Biochemist: How does a binder grip a surface where aromatic rings lie among acidic and polar side chains? That is the problem facing a nanobody against this APCDD1 domain-containing protein from Pirellulaceae.

Target: MLRSVFIGGMFAAFAAWTSSACTADESVIYKIEEDWEMVINEPDPANCSPQVTFFTSPSADAEDIYFQLQMNYSADAQFSSGGFHVAAFQGGHMHDEARSGTEKVLASSGDIIRWTSVMAVVDEKLLFAVKDGYSDEWGAFGGPDYLVRIPTSSIQNLATYHPRKSLETVDVGFGANRIDSLTLRRVRVFYVDGRTVNVSIDSQP

Starting nanobody: QVQLVESGGGLVQAEGSLRLSCLVSGDLFSTANLGWYRQAPGKQREFVARITWDGGTNYADSVRGRFTISKDNSKKTLYLQMGSLQPEDTAVYYCRLKAVNTYWGQGTQVTVSS

Structure prediction before any mutation:
Amino acid sequence: MLRSVFIGGMFAAFAAWTSSACTADESVIYKIEEDWEMVINEPDPANCSPQVTFFTSPSADAEDIYFQLQMNYSADAQFSSGGFHVAAFQGGHMHDEARSGTEKVLASSGDIIRWTSVMAVVDEKLLFAVKDGYSDEWGAFGGPDYLVRIPTSSIQNLATYHPRKSLETVDVGFGANRIDSLTLRRVRVFYVDGRTVNVSIDSQP
Amino acid sequence: QVQLVESGGGLVQAEGSLRLSCLVSGDLFSTANLGWYRQAPGKQREFVARITWDGGTNYADSVRGRFTISKDNSKKTLYLQMGSLQPEDTAVYYCRLKAVNTYWGQGTQVTVSS
Repeated sequence: MLRSVFIGGMFAAFAAWTSSACTADESVIYKIEEDWEMVINEPDPANCSPQVTFFTSPSADAEDIYFQLQMNYSADAQFSSGGFHVAAFQGGHMHDEARSGTEKVLASSGDIIRWTSVMAVVDEKLLFAVKDGYSDEWGAFGGPDYLVRIPTSSIQNLATYHPRKSLETVDVGFGANRIDSLTLRRVRVFYVDGRTVNVSIDSQP
Repeated sequence: QVQLVESGGGLVQAEGSLRLSCLVSGDLFSTANLGWYRQAPGKQREFVARITWDGGTNYADSVRGRFTISKDNSKKTLYLQMGSLQPEDTAVYYCRLKAVNTYWGQGTQVTVSS
């Protein structure tokens, strides 16, 4: 959960600065941004390929809470799993989902796709969103239609997030040869005290 | 704790049929992507079929039209219906569950005699 910053002497506001509570709040990570790039090879329409699932979780060991971003070949609008599907899972349940009906997703050889996956804690919710999505072939994607949420009181700090896990857990079903490259280009960590830090994919925040 | 147990393998004549089952323990079955892979002697493990948690399916070219993947969420069981079997389908078949992590079964032998 993200809360308003409490600042010292001023336990409740920035102008009220300096307190023990402010010090504790300044170490809290409330948002993670993952900047991705994917380049596809020749798609296989007969197998609706490529199909790729990205997993983002507040902890590599939190198998029971995570987000999926599915990007599935969709040059045929009748492929029911085609396009984008974002979903939030906890405790063996899907808590939220969002779908986009964008046609021609992953349908052109050599296409370069970039986007930012966002995971954040806001008001006792863990949320996932996609922003700044772009493909040379089908244009912009992301925004409010890609936002999903999990109500939670137990996750208030994203300090156990593992950027390497996000890269290592990408699931390319059949059609791995239809992905030319996949790169987690940058991971940024946002602290409640206003700091933004680039982190190594090989380390935890 | 997630465990996957395959069954239904065996010896079958060419052009025959088999149905493989994979019983999954734990809470991840309904929300995971599920699949079948196989490994023939002297070869690397290869993809056979996949069903996503929301029902999308994929097949390797070598089995498309002959094999059908399906699942039953209430029984936590994944199936592979294999028809028109050929000697080249001889392999150990593995069940796979993919959530954040990947889980494998121990495999079941399918042998297709000519």

Structural biologist: It has to cover the rings without leaving buried polar groups unpartnered. All structures and outcomes here are computed, not measured. Numbering is sequential along each chain, with no antibody scheme, and the baseline is the best design so far.

Biochemist: How does a nanobody with arginine in place of Thr57 and phenylalanine in place of Lys98 stack up against the start?

Structural biologist: Far behind in predicted binding. Lys98, in CDR3, hydrogen-bonds to the target's Thr169 backbone, which a phenyl ring cannot do, while Thr57 only grazes the target. The variant has no reliable pose, so the cause is uncertain.

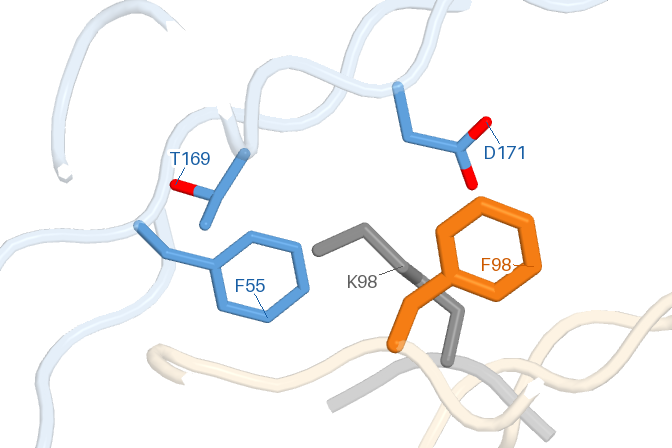
Phenylalanine in place of Lys98 near target Thr169 and Asp171, with the old side chain gray, the new orange and target residues blue. In every panel, a dashed line is a polar contact in that particular model; a bond that most other predictions lack is treated as absent in the text.

Biochemist: Is lysine in place of Thr31, with valine in place of Arg50, an improvement?

Structural biologist: No, a large predicted step backward, with no dependable pose. Thr31, in CDR1, hydrogen-bonds to target Tyr66, and Arg50, in CDR2, forms a salt bridge with target Asp171. Lysine may crowd the first site, and valine cannot supply the charge at the second.

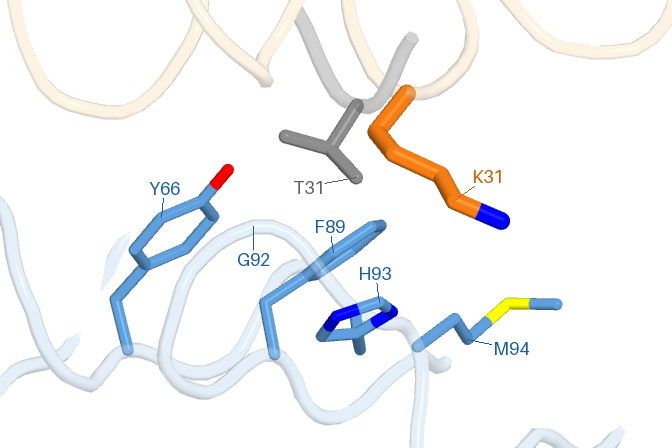
Lysine in place of Thr31, near target Tyr66 and Phe89.

Biochemist: Do glutamate in place of Thr31 and serine in place of Val100 affect binding at all?

Structural biologist: Yes, they weaken modelled binding greatly, leaving the pose unresolved. Thr31 nestles against target Phe89, Gly92 and His93, where a longer, charged chain may fit badly. Serine offers less nonpolar surface where Val100 meets target Tyr66.

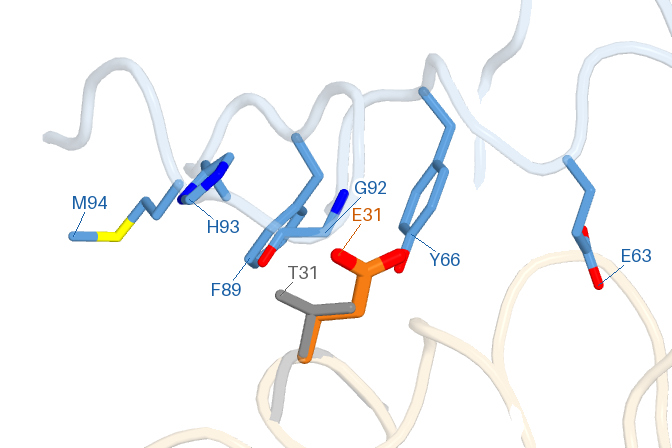
Glutamate in place of Thr31, overlaid on the earlier pose near target Tyr66 and Phe89.

Biochemist: What do asparagine in place of Asp27, leucine in place of Asp54 and glutamine in place of Val100 do to affinity?

Structural biologist: They raise predicted affinity, making this the baseline. Gln100 keeps valine's contacts with target Tyr66 and Lys165 and also reaches Phe55 and Thr169. Leu54 stays against target His85 but gives up a hydrogen bond to it and the salt bridge to Arg99. Asn27 only skims the target. Glutamine's reach may outweigh the losses.

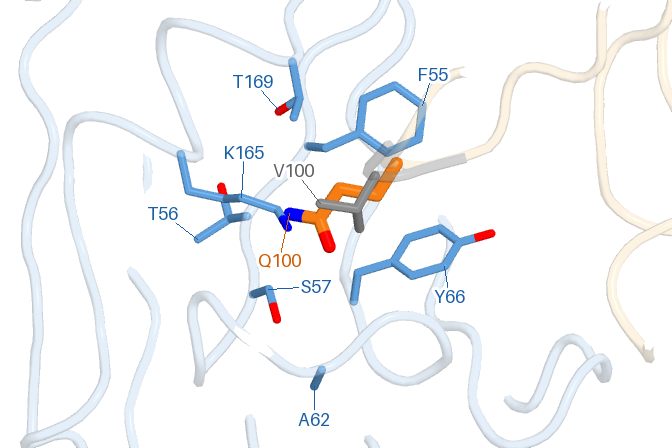
Glutamine in place of Val100, near target Phe55, Tyr66 and Thr169.

Biochemist: Does a variant with threonine in place of Tyr59 and leucine in place of Gln100 bind less well?

Structural biologist: No, it is predicted to bind better, and both carry forward. Leu100 keeps glutamine's packing and adds target Ser57, Ala62 and Glu63, while binder Asn101 gains a hydrogen bond to that alanine's backbone. Thr59 makes no lasting contact, so fuller packing is the likelier explanation.

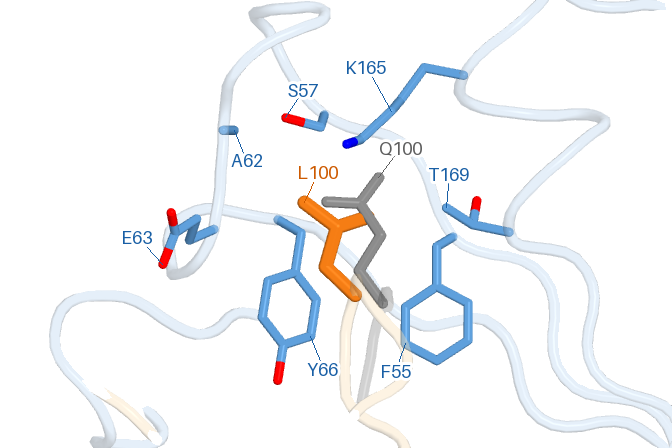
Leucine in place of Gln100, near target Phe55, Ala62 and Tyr66.

Biochemist: How does glutamine in place of Leu100, with arginine in place of Asn101, compare with that baseline?

Structural biologist: Far behind, as modelled. Leucine's broad packing gives way to a backbone hydrogen bond with target Glu63. Arg101 finds target Asp61 and Glu63 but loses asparagine's bonds to Ala62 and Lys165, apparently a poor exchange.

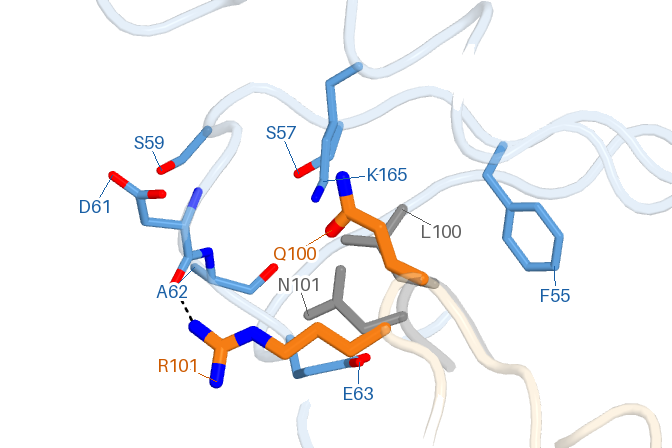
Glutamine in place of Leu100 and arginine in place of Asn101, near target Glu63 and Lys165.

Biochemist: Do asparagine in place of Leu28 and leucine in place of Lys98 improve things?

Structural biologist: No, predicted binding falls sharply, and no trustworthy pose emerges. Leu28 rests against target Asp64 in the baseline. Leucine at 98 might mimic lysine's packing against target Phe55, but cannot donate its hydrogen bond.

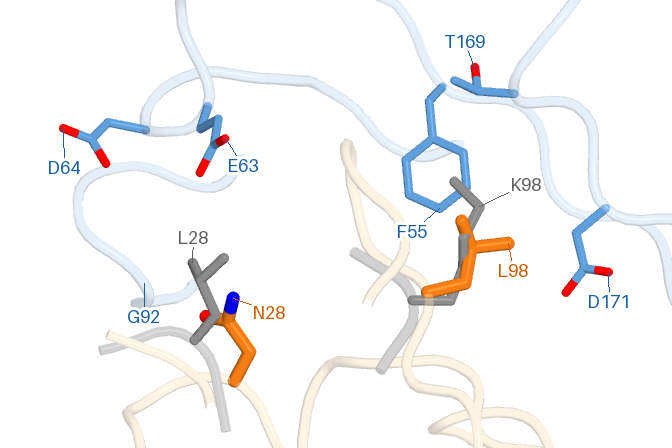
Leucine in place of Lys98 and asparagine in place of Leu28, near target Asp171 and Asp64.

Biochemist: Does binding change with glycine in place of Asn27, glutamate in place of Arg50 and threonine in place of Lys98?

Structural biologist: Yes, it is computed to be much weaker, with no settled pose. The old residues hydrogen-bond to target Gly91, Gln51 and Thr169, respectively. Removing two positive charges and adding a negative one near target Asp171 probably also brings repulsion.

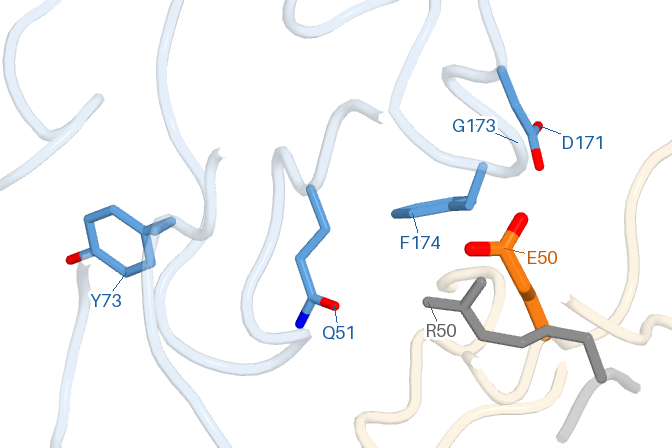
Glutamate in place of Arg50, near target Gln51 and Asp171.

Biochemist: What happens to affinity with arginine in place of Lys98, valine in place of Leu100 and tyrosine in place of Asn101?

Structural biologist: Predicted affinity drops steeply. Arg98 gains a salt bridge to target Asp171, but the shorter Val100 loses target Ser57 and Lys165, and Tyr101 trades hydrogen bonds for packing. The new bridge seems unable to compensate.

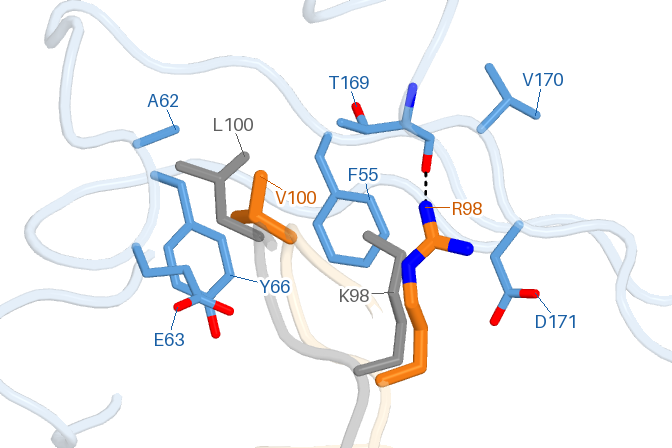
Valine in place of Leu100 and arginine in place of Lys98, near target Phe55 and Asp171.

Biochemist: Is binding poorer with serine in place of Thr31, lysine in place of Arg50 and asparagine in place of Arg96?

Structural biologist: Yes, far poorer in the prediction. Ser31 still touches target Phe89. Lys50 pairs with target Asp171 but loses Gln51 and Gly173, and Asn96 gives up arginine's salt bridge to that aspartate. Lysine's charge may not cover for the two arginines.

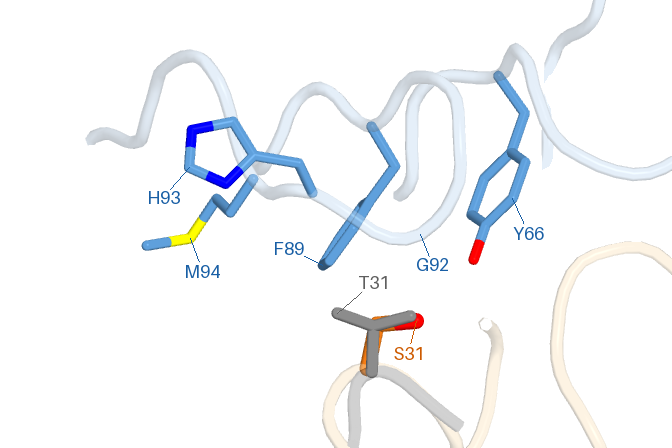
Serine in place of Thr31, near target Tyr66 and Phe89.

Biochemist: Where does a variant stand with phenylalanine in place of Trp53, valine in place of Leu100 and arginine in place of Asn101?

Structural biologist: Behind the baseline in predicted binding. Phe53 keeps tryptophan's contacts with target His85, Phe89 and Met94. Val100 packs less widely, and Arg101 swaps asparagine's hydrogen bonds for a salt bridge to target Glu63, so the cost may lie in CDR3.

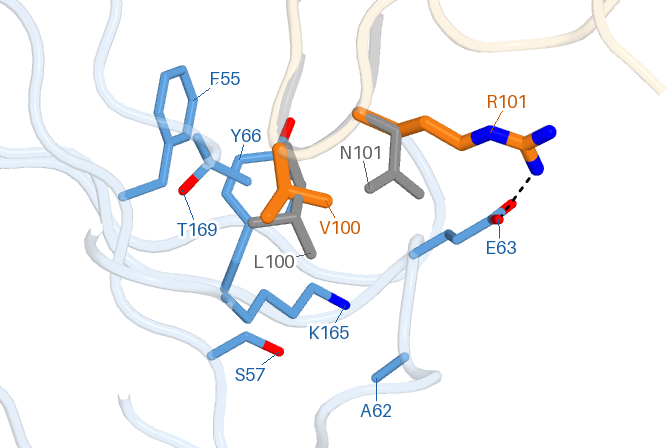
Valine in place of Leu100 and arginine in place of Asn101, near target Glu63 and Tyr66.

Biochemist: Is it an improvement to combine valine in place of Leu100 and arginine in place of Asn101 with aspartate in place of Asn27?

Structural biologist: No, it is a large computed setback. The pose shifts, Val100 retains only target Tyr66, and Arg101 again pairs with target Glu63. Asp27 loses the hydrogen bond to target Gly91's backbone, plausibly because a carboxylate cannot donate one.

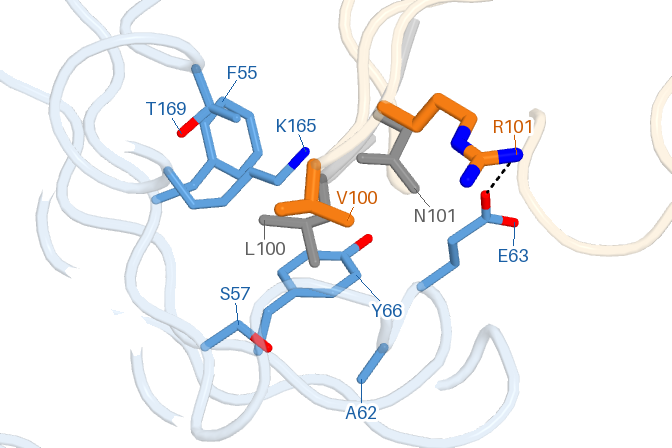
Valine in place of Leu100 and arginine in place of Asn101, near target Phe55, Glu63 and Tyr66.

Biochemist: Do lysine in place of Gly56, arginine in place of Lys98 and phenylalanine in place of Tyr103 make any difference?

Structural biologist: Yes, they greatly weaken predicted binding. Lys56 gains packing against target Gln51, Asp76 and Gln78, Arg98 adds a salt bridge to target Asp171, and Phe103 loses only a glancing touch. The contacts don't explain this result.

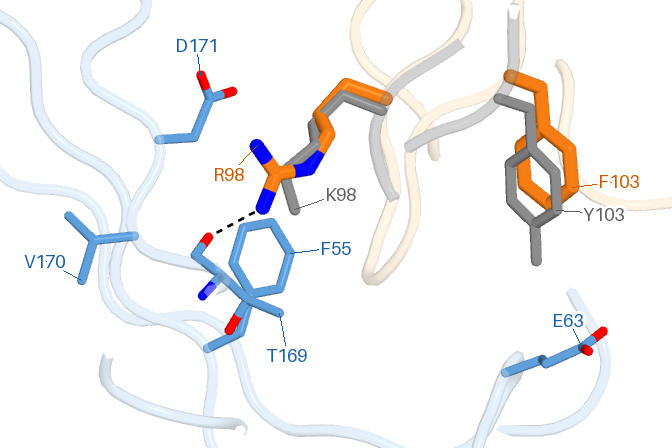
Arginine in place of Lys98 and phenylalanine in place of Tyr103, near target Asp171 and Glu63.

Biochemist: What do glutamine in place of Asn33, serine in place of Asn58 and methionine in place of Leu100 do to affinity?

Structural biologist: They lower modelled affinity a great deal. Position 33 stays in faint contact, but Ser58 loses target Phe174, Met100 misses target Ala62 and Glu63, and binder Trp53 slips off target Phe89. These packing losses may add up.

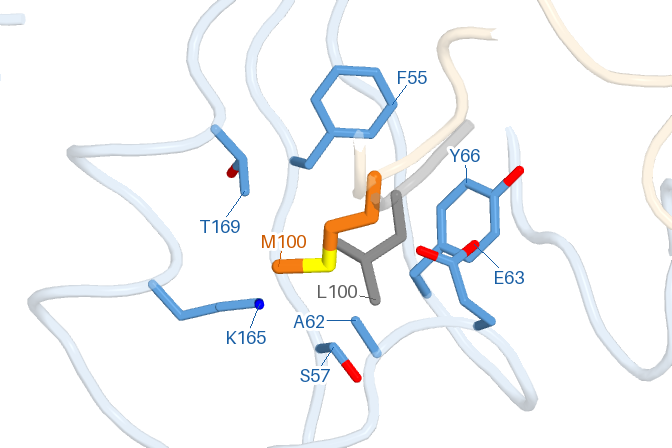
Methionine in place of Leu100, near target Phe55, Tyr66 and Lys165.

Biochemist: Does the nanobody bind less well with aspartate in place of Leu54, aspartate in place of Asn58 and glutamine in place of Leu100?

Structural biologist: No, it is predicted to bind better, and becomes the baseline. In a shifted pose, Asp54 hydrogen-bonds to target Gln70 and His85 and pairs with Arg99, where leucine makes little contact. Asp58 replaces packing against target Phe174 with a bond to its backbone. Gln100 sheds most of leucine's packing but bonds to target Ser57 and the Ser59 backbone, and binder Thr31 gains bonds to target Tyr66 and Gln68. Together, these polar contacts may repay the lost packing.

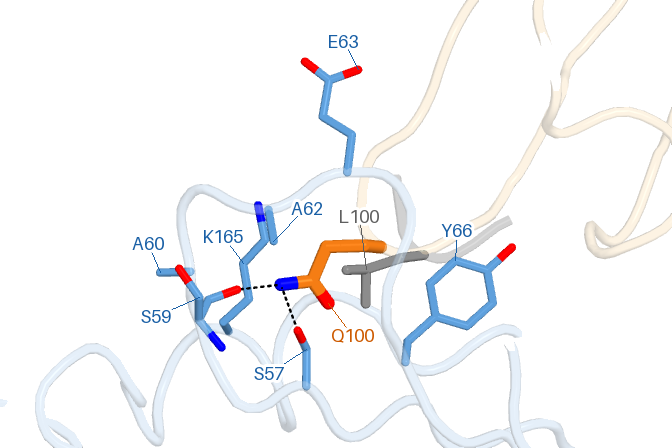
Glutamine in place of Leu100, near target Ser57, Ser59 and Lys165.

Biochemist: How does a variant compare with phenylalanine in place of Trp53, tyrosine in place of Thr59 and tyrosine in place of Gln100?

Structural biologist: Roughly level in predicted binding, so the baseline stays. Phe53 covers much the same patch as tryptophan, and position 59 bonds to target Asn47 through its backbone either way. Tyr100 exchanges glutamine's hydrogen bonds for wider packing, including target Phe55 and Tyr66, perhaps an even trade.

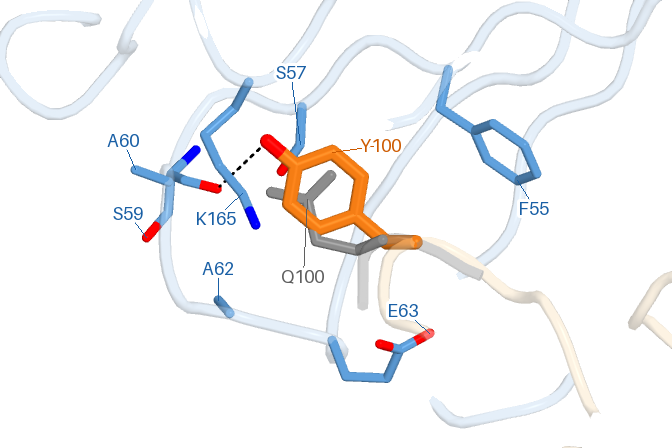
Tyrosine in place of Gln100, near target Phe55, Ser57 and Lys165.

Biochemist: Are serine in place of Thr31, arginine in place of Ala32 and histidine in place of Thr52 an improvement?

Structural biologist: No, a large predicted step backward, without a credible pose. Thr31 bonds to target Tyr66 and Gln68, Ala32 brushes the same pair, and Thr52 lies by target Gln70. There may be no room for arginine or histidine so close to these strands.

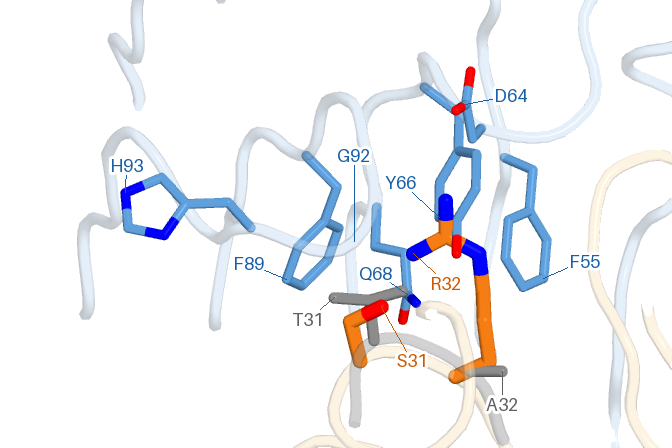
Serine in place of Thr31 and arginine in place of Ala32, overlaid on the earlier pose near target Tyr66 and Gln68.

Biochemist: Which design comes out best overall?

Structural biologist: The one with asparagine in place of Asp27, aspartate in place of Asn58, threonine in place of Tyr59 and glutamine in place of Val100, with Asp54 restored. It is predicted to bind far better than the start, through a confidently modelled interface.

Its sequence: QVQLVESGGGLVQAEGSLRLSCLVSGNLFSTANLGWYRQAPGKQREFVARITWDGGTDTADSVRGRFTISKDNSKKTLYLQMGSLQPEDTAVYYCRLKAQNTYWGQGTQVTVSS

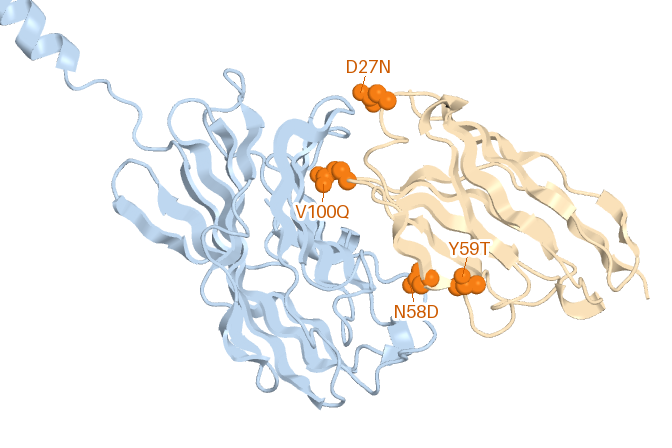
The final complex, target pale blue and binder pale orange, with side chains that differ from the start as orange spheres.

Biochemist: So what does this target want from a binder?

Structural biologist: No substitution appears alone, so individual roles are inferred. The predictions favor the binder's positive Arg50, Arg96 and Lys98 around target Asp171, a compact Thr31 beside target Tyr66 and Phe89, and an aromatic ring at 53 against target His85, Phe89 and Met94. In the best design, binder Asp54 pairs with target Arg99, and Asp58 bonds to target Phe174's backbone.

Binder position 100 seems to need reach, with leucine packing or glutamine hydrogen-bonding according to the rest of the design, while asparagine at 101 holds target Lys165. The predictions favor avoiding bulky, charged residues at 31 and 32, loss of the positive cluster, and replacement of Lys98 or Asn101, even by an arginine that gains a salt bridge.